# Substitutions in a minibinder against a Vibrio VOC family protein

The target is a VOC family protein from Vibrio.

Target sequence: MLTINSFVLYVENIHVSQTFYSRLFDCEVTLLSPTFASMPLSHSVKLTLKQSDALTPISMVKGGGAELSLSVADGHQLELVYNKWKEMGVDFIQPPMTSVYGLNFVATDPDKHRIRVFISE

Starting binder sequence: GEPEIVKNTARAKGNVVEITYVFKSEEQAKESESEIREIAKGIARYYEKNYSVTLSIEFEGNKIILRVRFRDKNQ

The predicted pose of the binder on its target:
Amino acid sequence: MLTINSFVLYVENIHVSQTFYSRLFDCEVTLLSPTFASMPLSHSVKLTLKQSDALTPISMVKGGGAELSLSVADGHQLELVYNKWKEMGVDFIQPPMTSVYGLNFVATDPDKHRIRVFISE
Amino acid sequence: GEPEIVKNTARAKGNVVEITYVFKSEEQAKESESEIREIAKGIARYYEKNYSVTLSIEFEGNKIILRVRFRDKNQ
Repeated sequence: MLTINSFVLYVENIHVSQTFYSRLFDCEVTLLSPTFASMPLSHSVKLTLKQSDALTPISMVKGGGAELSLSVADGHQLELVYNKWKEMGVDFIQPPMTSVYGLNFVATDPDKHRIRVFISE
Repeated sequence: GEPEIVKNTARAKGNVVEITYVFKSEEQAKESESEIREIAKGIARYYEKNYSVTLSIEFEGNKIILRVRFRDKNQ
């Protein structure tokens, strides 16, 4: 049976992204090679970073075609995360608002990968 | 040349990201200073668009600790 082991984000500058995600998720981000880094996403799944110029096969695709979608317990928690990320200077393409996802916002990373935070109900 | 980094981890502590570089020896850490400073400049160059960023480098035996301090946008 196949299981998901990791998700891989393509990044232009792995050091910039390592710094970004360590702040964003308050987690340890480890460089496993000069062009590859890993951090925990869940119990058995990792979020990883691969420097774009070291991809095999090569990809020219930038972020924005997929997203990390994260849930929080309620609107209070959502606002706390939003305000924390805003104070950290994180870029947003959507502020907190109610849509088909309920209350949610969407941030971007240095390579425009999308990160959505919404309320689990 | 490229540094022989044994371990590289980054963790945020408040408004500071600490990136710890572990080398096989103190000599290798000292020899790698210029490369670590170039990495630090790349980080700062990106983040200075939206922050005031301060960099510091501390040598501790076979380790280099790079600290990237982010100042609040609402200073």

All structures and effects on binding are computational predictions, not measurements.

## 1. Tyr47Trp

Tyr47Trp is predicted to impair binding severely relative to the starting design, which serves as the baseline. Tyr47, in the binder's first helix, rests against target Val16 and Thr19 and hydrogen-bonds to the backbone of target Val16 and Phe20. Tryptophan instead bonds to Thr19 and leans on Phe20, while binder Phe70 loses contact with Thr19. The bulkier indole probably cannot reproduce the fit of the phenol ring and its hydroxyl.

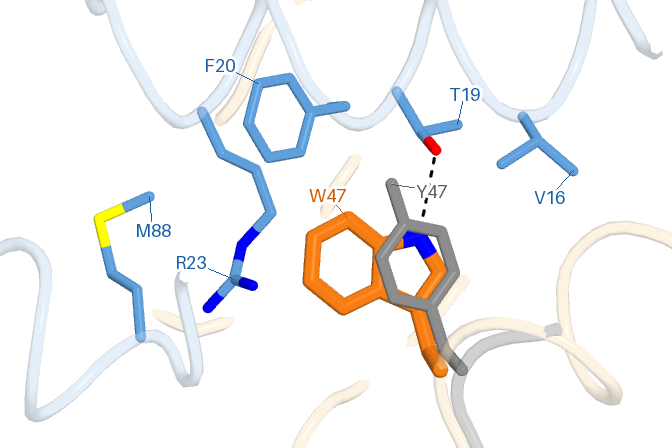
Tyr47Trp near target Val16, Thr19 and Phe20, with the old side chain in gray, the new one in orange and target residues in blue. Here and below, any dashes link polar atoms that lie close in one sampled model; a bond that most other predictions lack is treated as absent in the text.

## 2. Ala10Tyr

With Ala10Tyr, predicted binding is much weaker. Ala10 lies in the binder's first strand, where it touches target Gln18 and pairs its backbone with that of target Val29. The mutant cannot be placed reliably on the target, so its contacts are unknown. One plausible explanation is that an aromatic ring does not fit where the two backbones come so close.

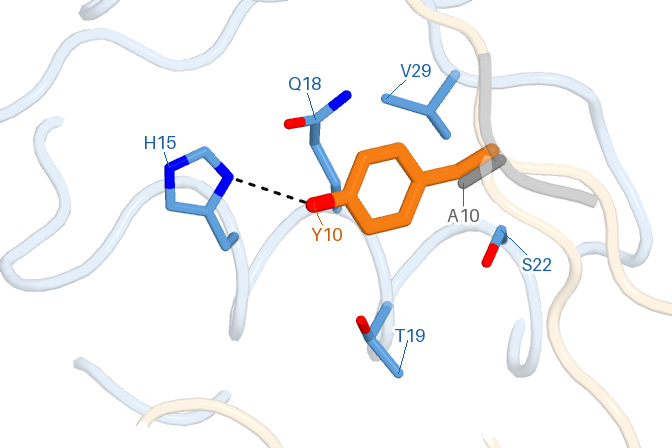
Ala10Tyr with target Gln18, Thr19, Ser22 and Val29.

## 3. Tyr51Gln

Tyr51Gln is predicted to improve binding, and this mutant becomes the baseline. In a binder loop, Tyr51 hydrogen-bonds to target Arg23 and the Met88 backbone and lies against target Met88 and Gly89. Glutamine gives up the Gly89 contact, keeps the rest and adds a hydrogen bond to the backbone of target Glu87. Binder Asn50 also gains a bond to the Gly89 backbone. The flexible amide may reach these exposed backbone groups more easily than a rigid phenol.

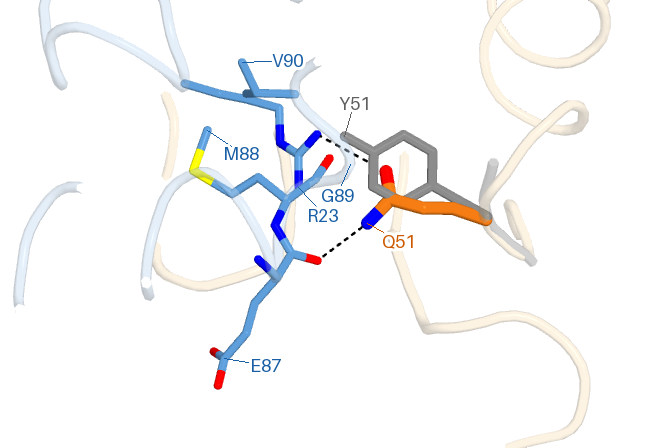
Tyr51Gln with target Arg23, Glu87, Met88 and Gly89.

## 4. Gln51Phe + Phe70Leu

Predicted binding is stronger with Gln51Phe + Phe70Leu, and both substitutions enter the baseline. Binder Phe51 trades the glutamine's hydrogen bonds for nonpolar contact with target Met88 and Gly89. In the binder's fourth strand, Leu70 still meets target Arg23 but, unlike Phe70, does not reach target Thr19.

Binder Ile19 now touches that threonine. Binder Tyr47 gains a hydrogen bond to it and contact with target Arg23, while losing its interactions with target Val16 and its packing against Phe20. The benefit could come from either new side chain or from this rearrangement, and the paired change does not separate them.

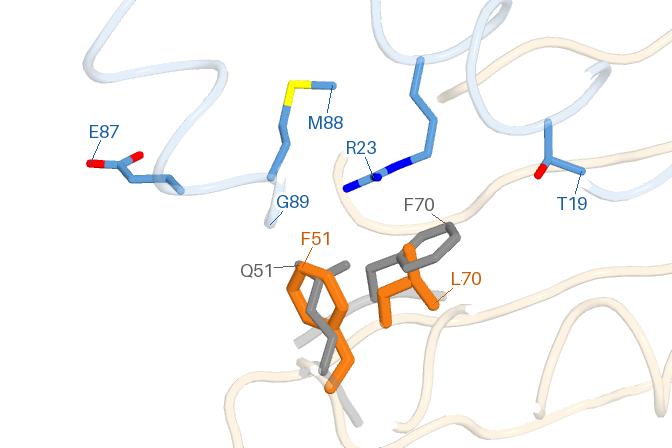
Gln51Phe + Phe70Leu with target Thr19, Arg23, Met88 and Gly89.

## 5. Thr9Ile

Thr9Ile leaves predicted binding essentially unchanged and is not retained. At this position in the binder's first strand, threonine and isoleucine both lie against target Glu28 and Thr30. Both are beta-branched residues well suited to a strand, so the result suggests that the threonine hydroxyl contributes little.

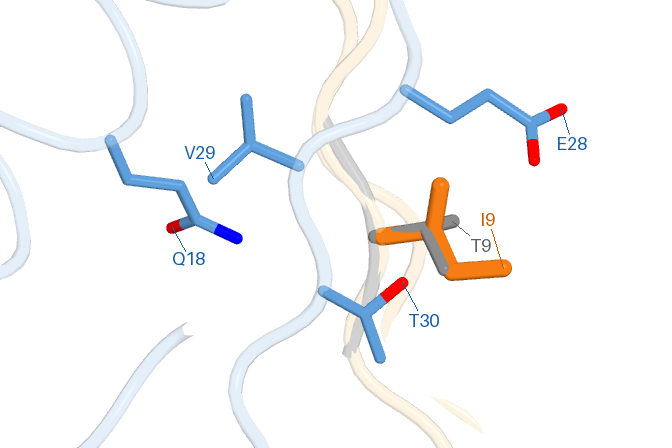
Thr9Ile beside target Glu28, Val29 and Thr30.

## 6. Ala12Thr + Phe51Ser

The mutant Ala12Thr + Phe51Ser has weaker predicted binding than the baseline. Thr12, in the binder's first strand, preserves the alanine's contact with target Arg23 and adds hydrogen bonds to target Ser22 and the Arg23 backbone. Binder Ser51, however, makes no lasting contact where phenylalanine covers target Met88 and Gly89.

Elsewhere, binder Arg11 loses its salt bridge to target Asp26, and binder Asp72 approaches the similarly charged target Glu87. The added hydrogen bonds apparently fail to offset these costs, although neither substitution can be blamed alone.

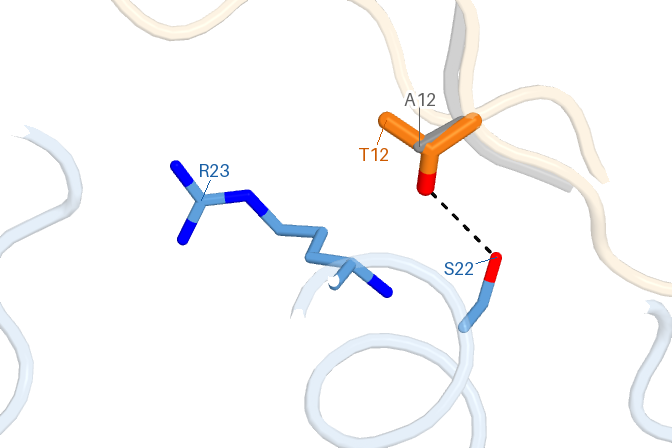
Ala12Thr beside target Ser22 and Arg23.

## 7. Ala12Met + Phe51Val

Together, Ala12Met + Phe51Val are predicted to impair binding. Binder Met12 touches target Arg23 as alanine does, gaining no new partner from its length, and binder Val51 only grazes target Met88 and Gly89. Target Thr19 also loses its contacts with binder Ile19 and Ile43 and its hydrogen bond to binder Tyr47. Valine may be too short to replace the ring despite being hydrophobic, but a cost from methionine cannot be excluded.

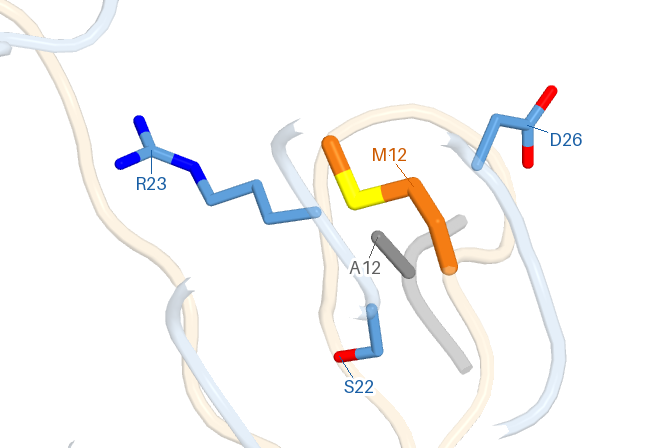
Ala12Met with target Ser22, Arg23 and Asp26.

## 8. Glu35Lys

Predicted binding is about the same with Glu35Lys, so the baseline stands. Neither glutamate nor lysine makes a persistent contact with the target from this site in the binder's first helix. The charge reversal is presumably too far from the interface to matter.

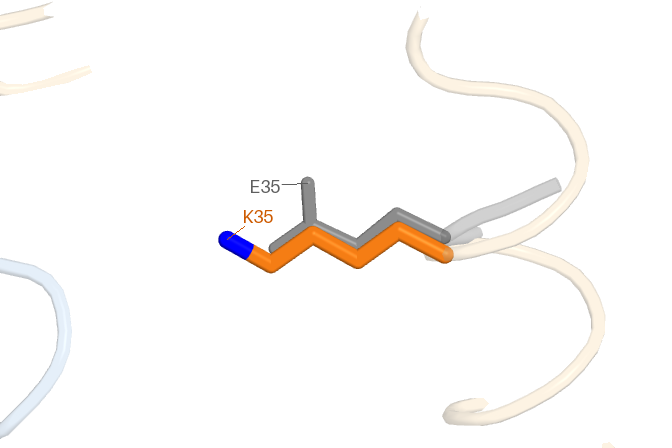
Glu35Lys, with no target residue near enough to be drawn.

## 9. Thr9Lys + Leu70Tyr

Thr9Lys + Leu70Tyr is predicted to impair binding greatly. Binder Lys9 forms a salt bridge with target Glu28 but lacks the threonine's contact with target Thr30. Binder Tyr70 stays against target Arg23, as leucine does, and adds a hydrogen bond to it. These seemingly favorable contacts do not explain so large a loss, which could arise at either position.

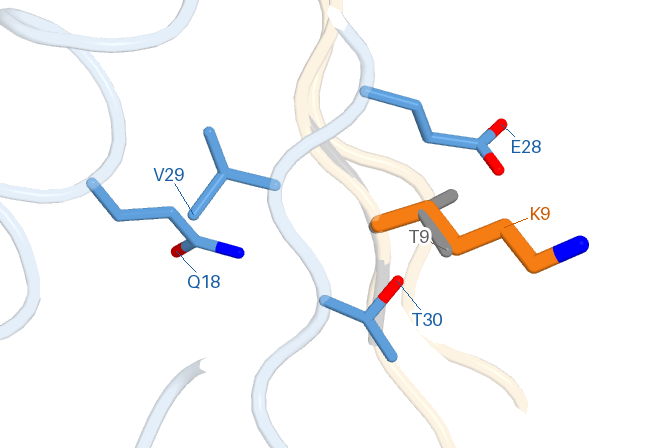
Thr9Lys beside target Glu28, Val29 and Thr30.

## 10. Tyr46His

Tyr46His makes predicted binding far weaker. From the binder's first helix, histidine reaches the same target residues as tyrosine, Val16 and Pro110. Nearby, however, target Thr19 loses its contacts with binder Ile19 and Ile43, and binder Tyr47 exchanges its hydrogen bond to that threonine for one to the target Val16 backbone. The smaller, more polar ring may cover the hydrophobic patch less well and unsettle neighboring side chains.

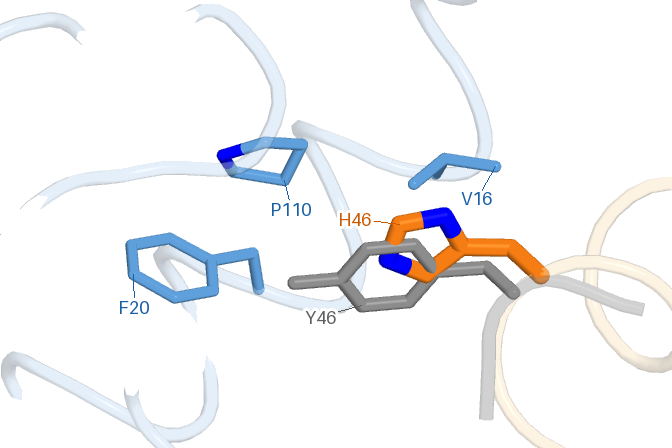
Tyr46His with target Val16, Phe20 and Pro110.

## 11. Lys49His

Lys49His has no appreciable effect on predicted binding and is not carried forward. Neither side chain engages the target steadily from this position in the binder's first helix. The adjacent binder Asn50 loses its contact with target Gly89, apparently at little cost.

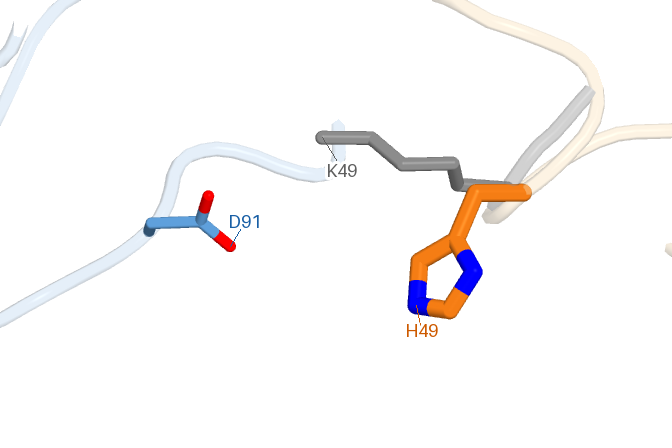
Lys49His with target Asp91.

## 12. Ile39Val + Phe51Ser

For Ile39Val + Phe51Ser, predicted binding is weaker. Val39, in the binder's first helix, maintains the isoleucine's contact with target His15, whereas binder Ser51 loses the ring's hold on target Met88 and Gly89. Target Thr19 again loses packing from binder Ile19 and Ile43 and its hydrogen bond to binder Tyr47.

Each mutant so far that replaces Phe51 with a small residue fares worse, which suggests that this position needs enough reach to meet the target. Each also carries a second substitution, so this remains an inference.

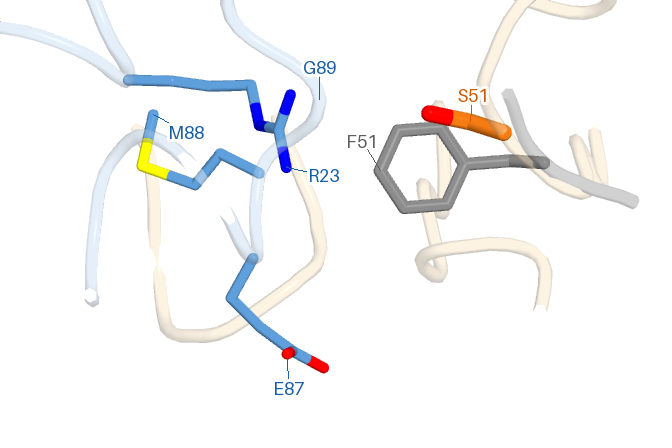
Phe51Ser with target Arg23, Glu87, Met88 and Gly89.

## 13. Tyr47Glu

Tyr47Glu is predicted to impair binding sharply. In the baseline, binder Tyr47 lies against target Thr19 and Arg23 and hydrogen-bonds to Thr19 and the target Phe20 backbone. Glutamate makes only marginal contact with Thr19 and Arg23, and binder Ile19 and Ile43 also disengage from the threonine. Although opposite in charge to the arginine, it forms no salt bridge. Taken with the tryptophan mutant, this points to a site that depends on tyrosine's particular shape and hydroxyl placement.

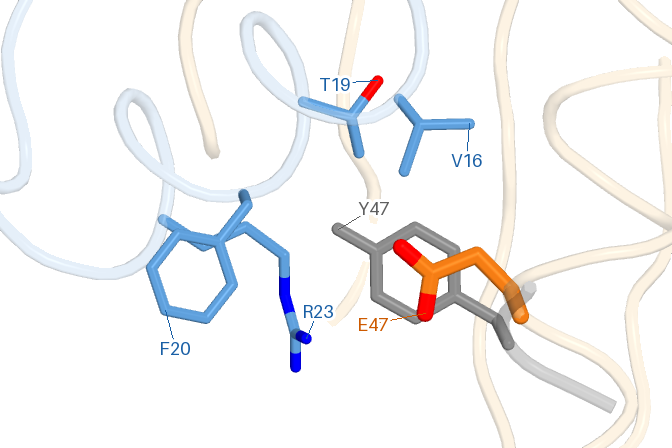
Tyr47Glu with target Val16, Thr19, Phe20 and Arg23.

## 14. Asn8Lys + Ala10Phe

Predicted binding becomes much weaker with Asn8Lys + Ala10Phe. In the baseline, binder Asn8 and Ala10 form backbone hydrogen bonds with target Leu31 and Val29, respectively, joining the strands edge to edge. The mutant loses this pairing. Binder Lys8 still hydrogen-bonds to target Gln18, as asparagine does, but binder Phe10 lies against target Thr19, Ser22 and Arg23.

Binder Thr9 also leaves target Glu28 and Thr30, and the salt bridge from binder Arg11 to target Asp26 breaks. A ring at position 10 may pry the strands apart, consistent with Ala10Tyr, though the lysine could contribute.

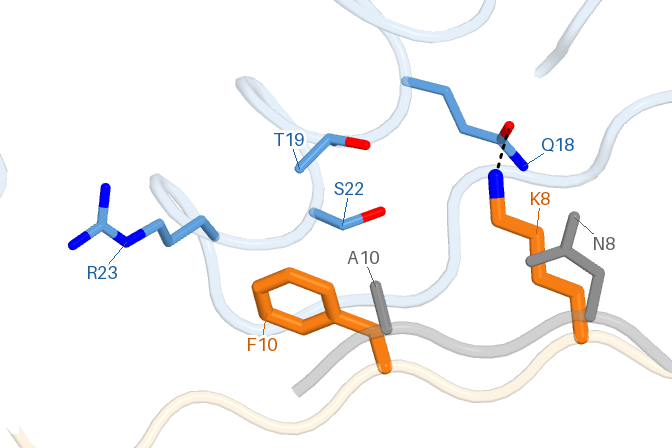
Asn8Lys + Ala10Phe with target Gln18, Thr19, Ser22 and Arg23, the old binder superimposed on the new pose.

## 15. Ile19Leu

Ile19Leu is predicted to be roughly neutral for binding, and the baseline keeps isoleucine. Either isomer contacts target Thr19 from the binder's second strand, suggesting that the exact branching matters little here. A new hydrogen bond from binder Arg11 to the backbone of target Asp26 brings no evident benefit.

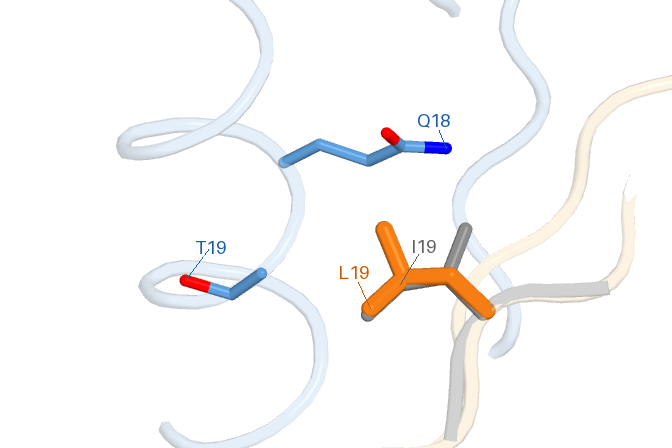
Binder Ile19Leu beside target Gln18 and Thr19.

## 16. Asn8Ser

Asn8Ser gives stronger predicted binding and is carried into the baseline. Like asparagine, binder Ser8 hydrogen-bonds to target Gln18 and pairs with the backbone of target Leu31. It gives up packing against Leu31, but its own backbone now also bonds to Gln18. The shorter polar side chain may let that glutamine settle closer to the binder strand without disturbing the pairing.

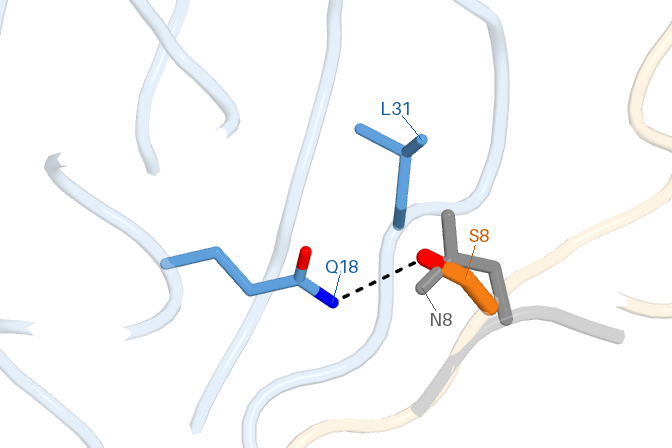
Asn8Ser with target Gln18 and Leu31.

## 17. Tyr46Arg

Relative to the new baseline, Tyr46Arg is predicted to impair binding severely. Arginine keeps the tyrosine's contact with target Val16 but not with target Pro110. Binder Tyr47 loses its packing against target Thr19 and its bond to the target Phe20 backbone, and the backbone of binder Ser8 no longer bonds to target Gln18. As with histidine, a more polar replacement seems poorly matched to this nonpolar patch.

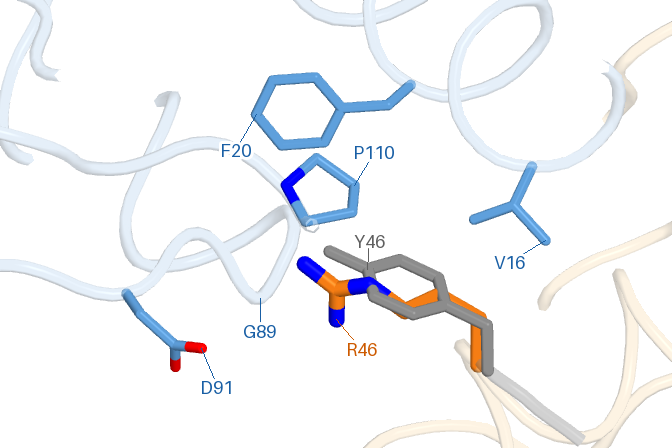
Tyr46Arg with target Val16, Phe20 and Pro110.

## The resulting design and what the predictions favor

The best design overall is mutant 16, which differs from the start by Asn8Ser + Tyr51Phe + Phe70Leu. Its predicted binding is much stronger than that of the starting design, and its interface is modelled with confidence.

Final binder sequence: GEPEIVKSTARAKGNVVEITYVFKSEEQAKESESEIREIAKGIARYYEKNFSVTLSIEFEGNKIILRVRLRDKNQ

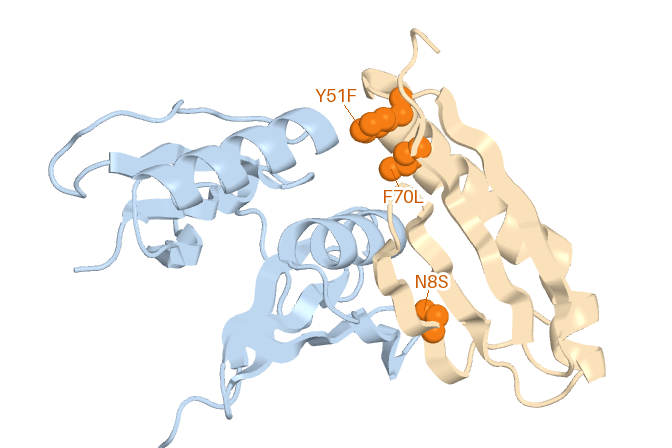
The whole final complex, with the target in pale blue, the binder in pale orange and side chains that differ from the start as orange spheres.

The predictions favor a binder whose first strand pairs with target Val29 and Leu31, using small side chains at the pairing positions: serine at 8, which hydrogen-bonds to target Gln18, and alanine at 10. Between them, position 9 accepts either threonine or isoleucine.

On the binder's first helix, they favor tyrosine at 46, over target Val16 and Pro110, and at 47, against target Thr19 and Arg23. Aliphatic binder residues surround these rings, with Val17, Ile19 and Ile43 meeting target Thr19, and Ile39 and Ile43 meeting target His15. Binder Phe51 and Leu70 are favored as a pair, against target Met88 and Arg23 respectively, although glutamine also serves at 51 through hydrogen bonds.

The changes to avoid are aromatic rings at binder position 10, histidine or arginine at 46, tryptophan or glutamate at 47, the combination of Lys9 and Tyr70, and probably short side chains at 51. Substitutions at the noncontacting positions 35 and 49 offer no predicted gain. Added hydrogen bonds or salt bridges do not guarantee stronger predicted binding, and appear most useful when the strand pairing and the packing around the two tyrosines stay intact.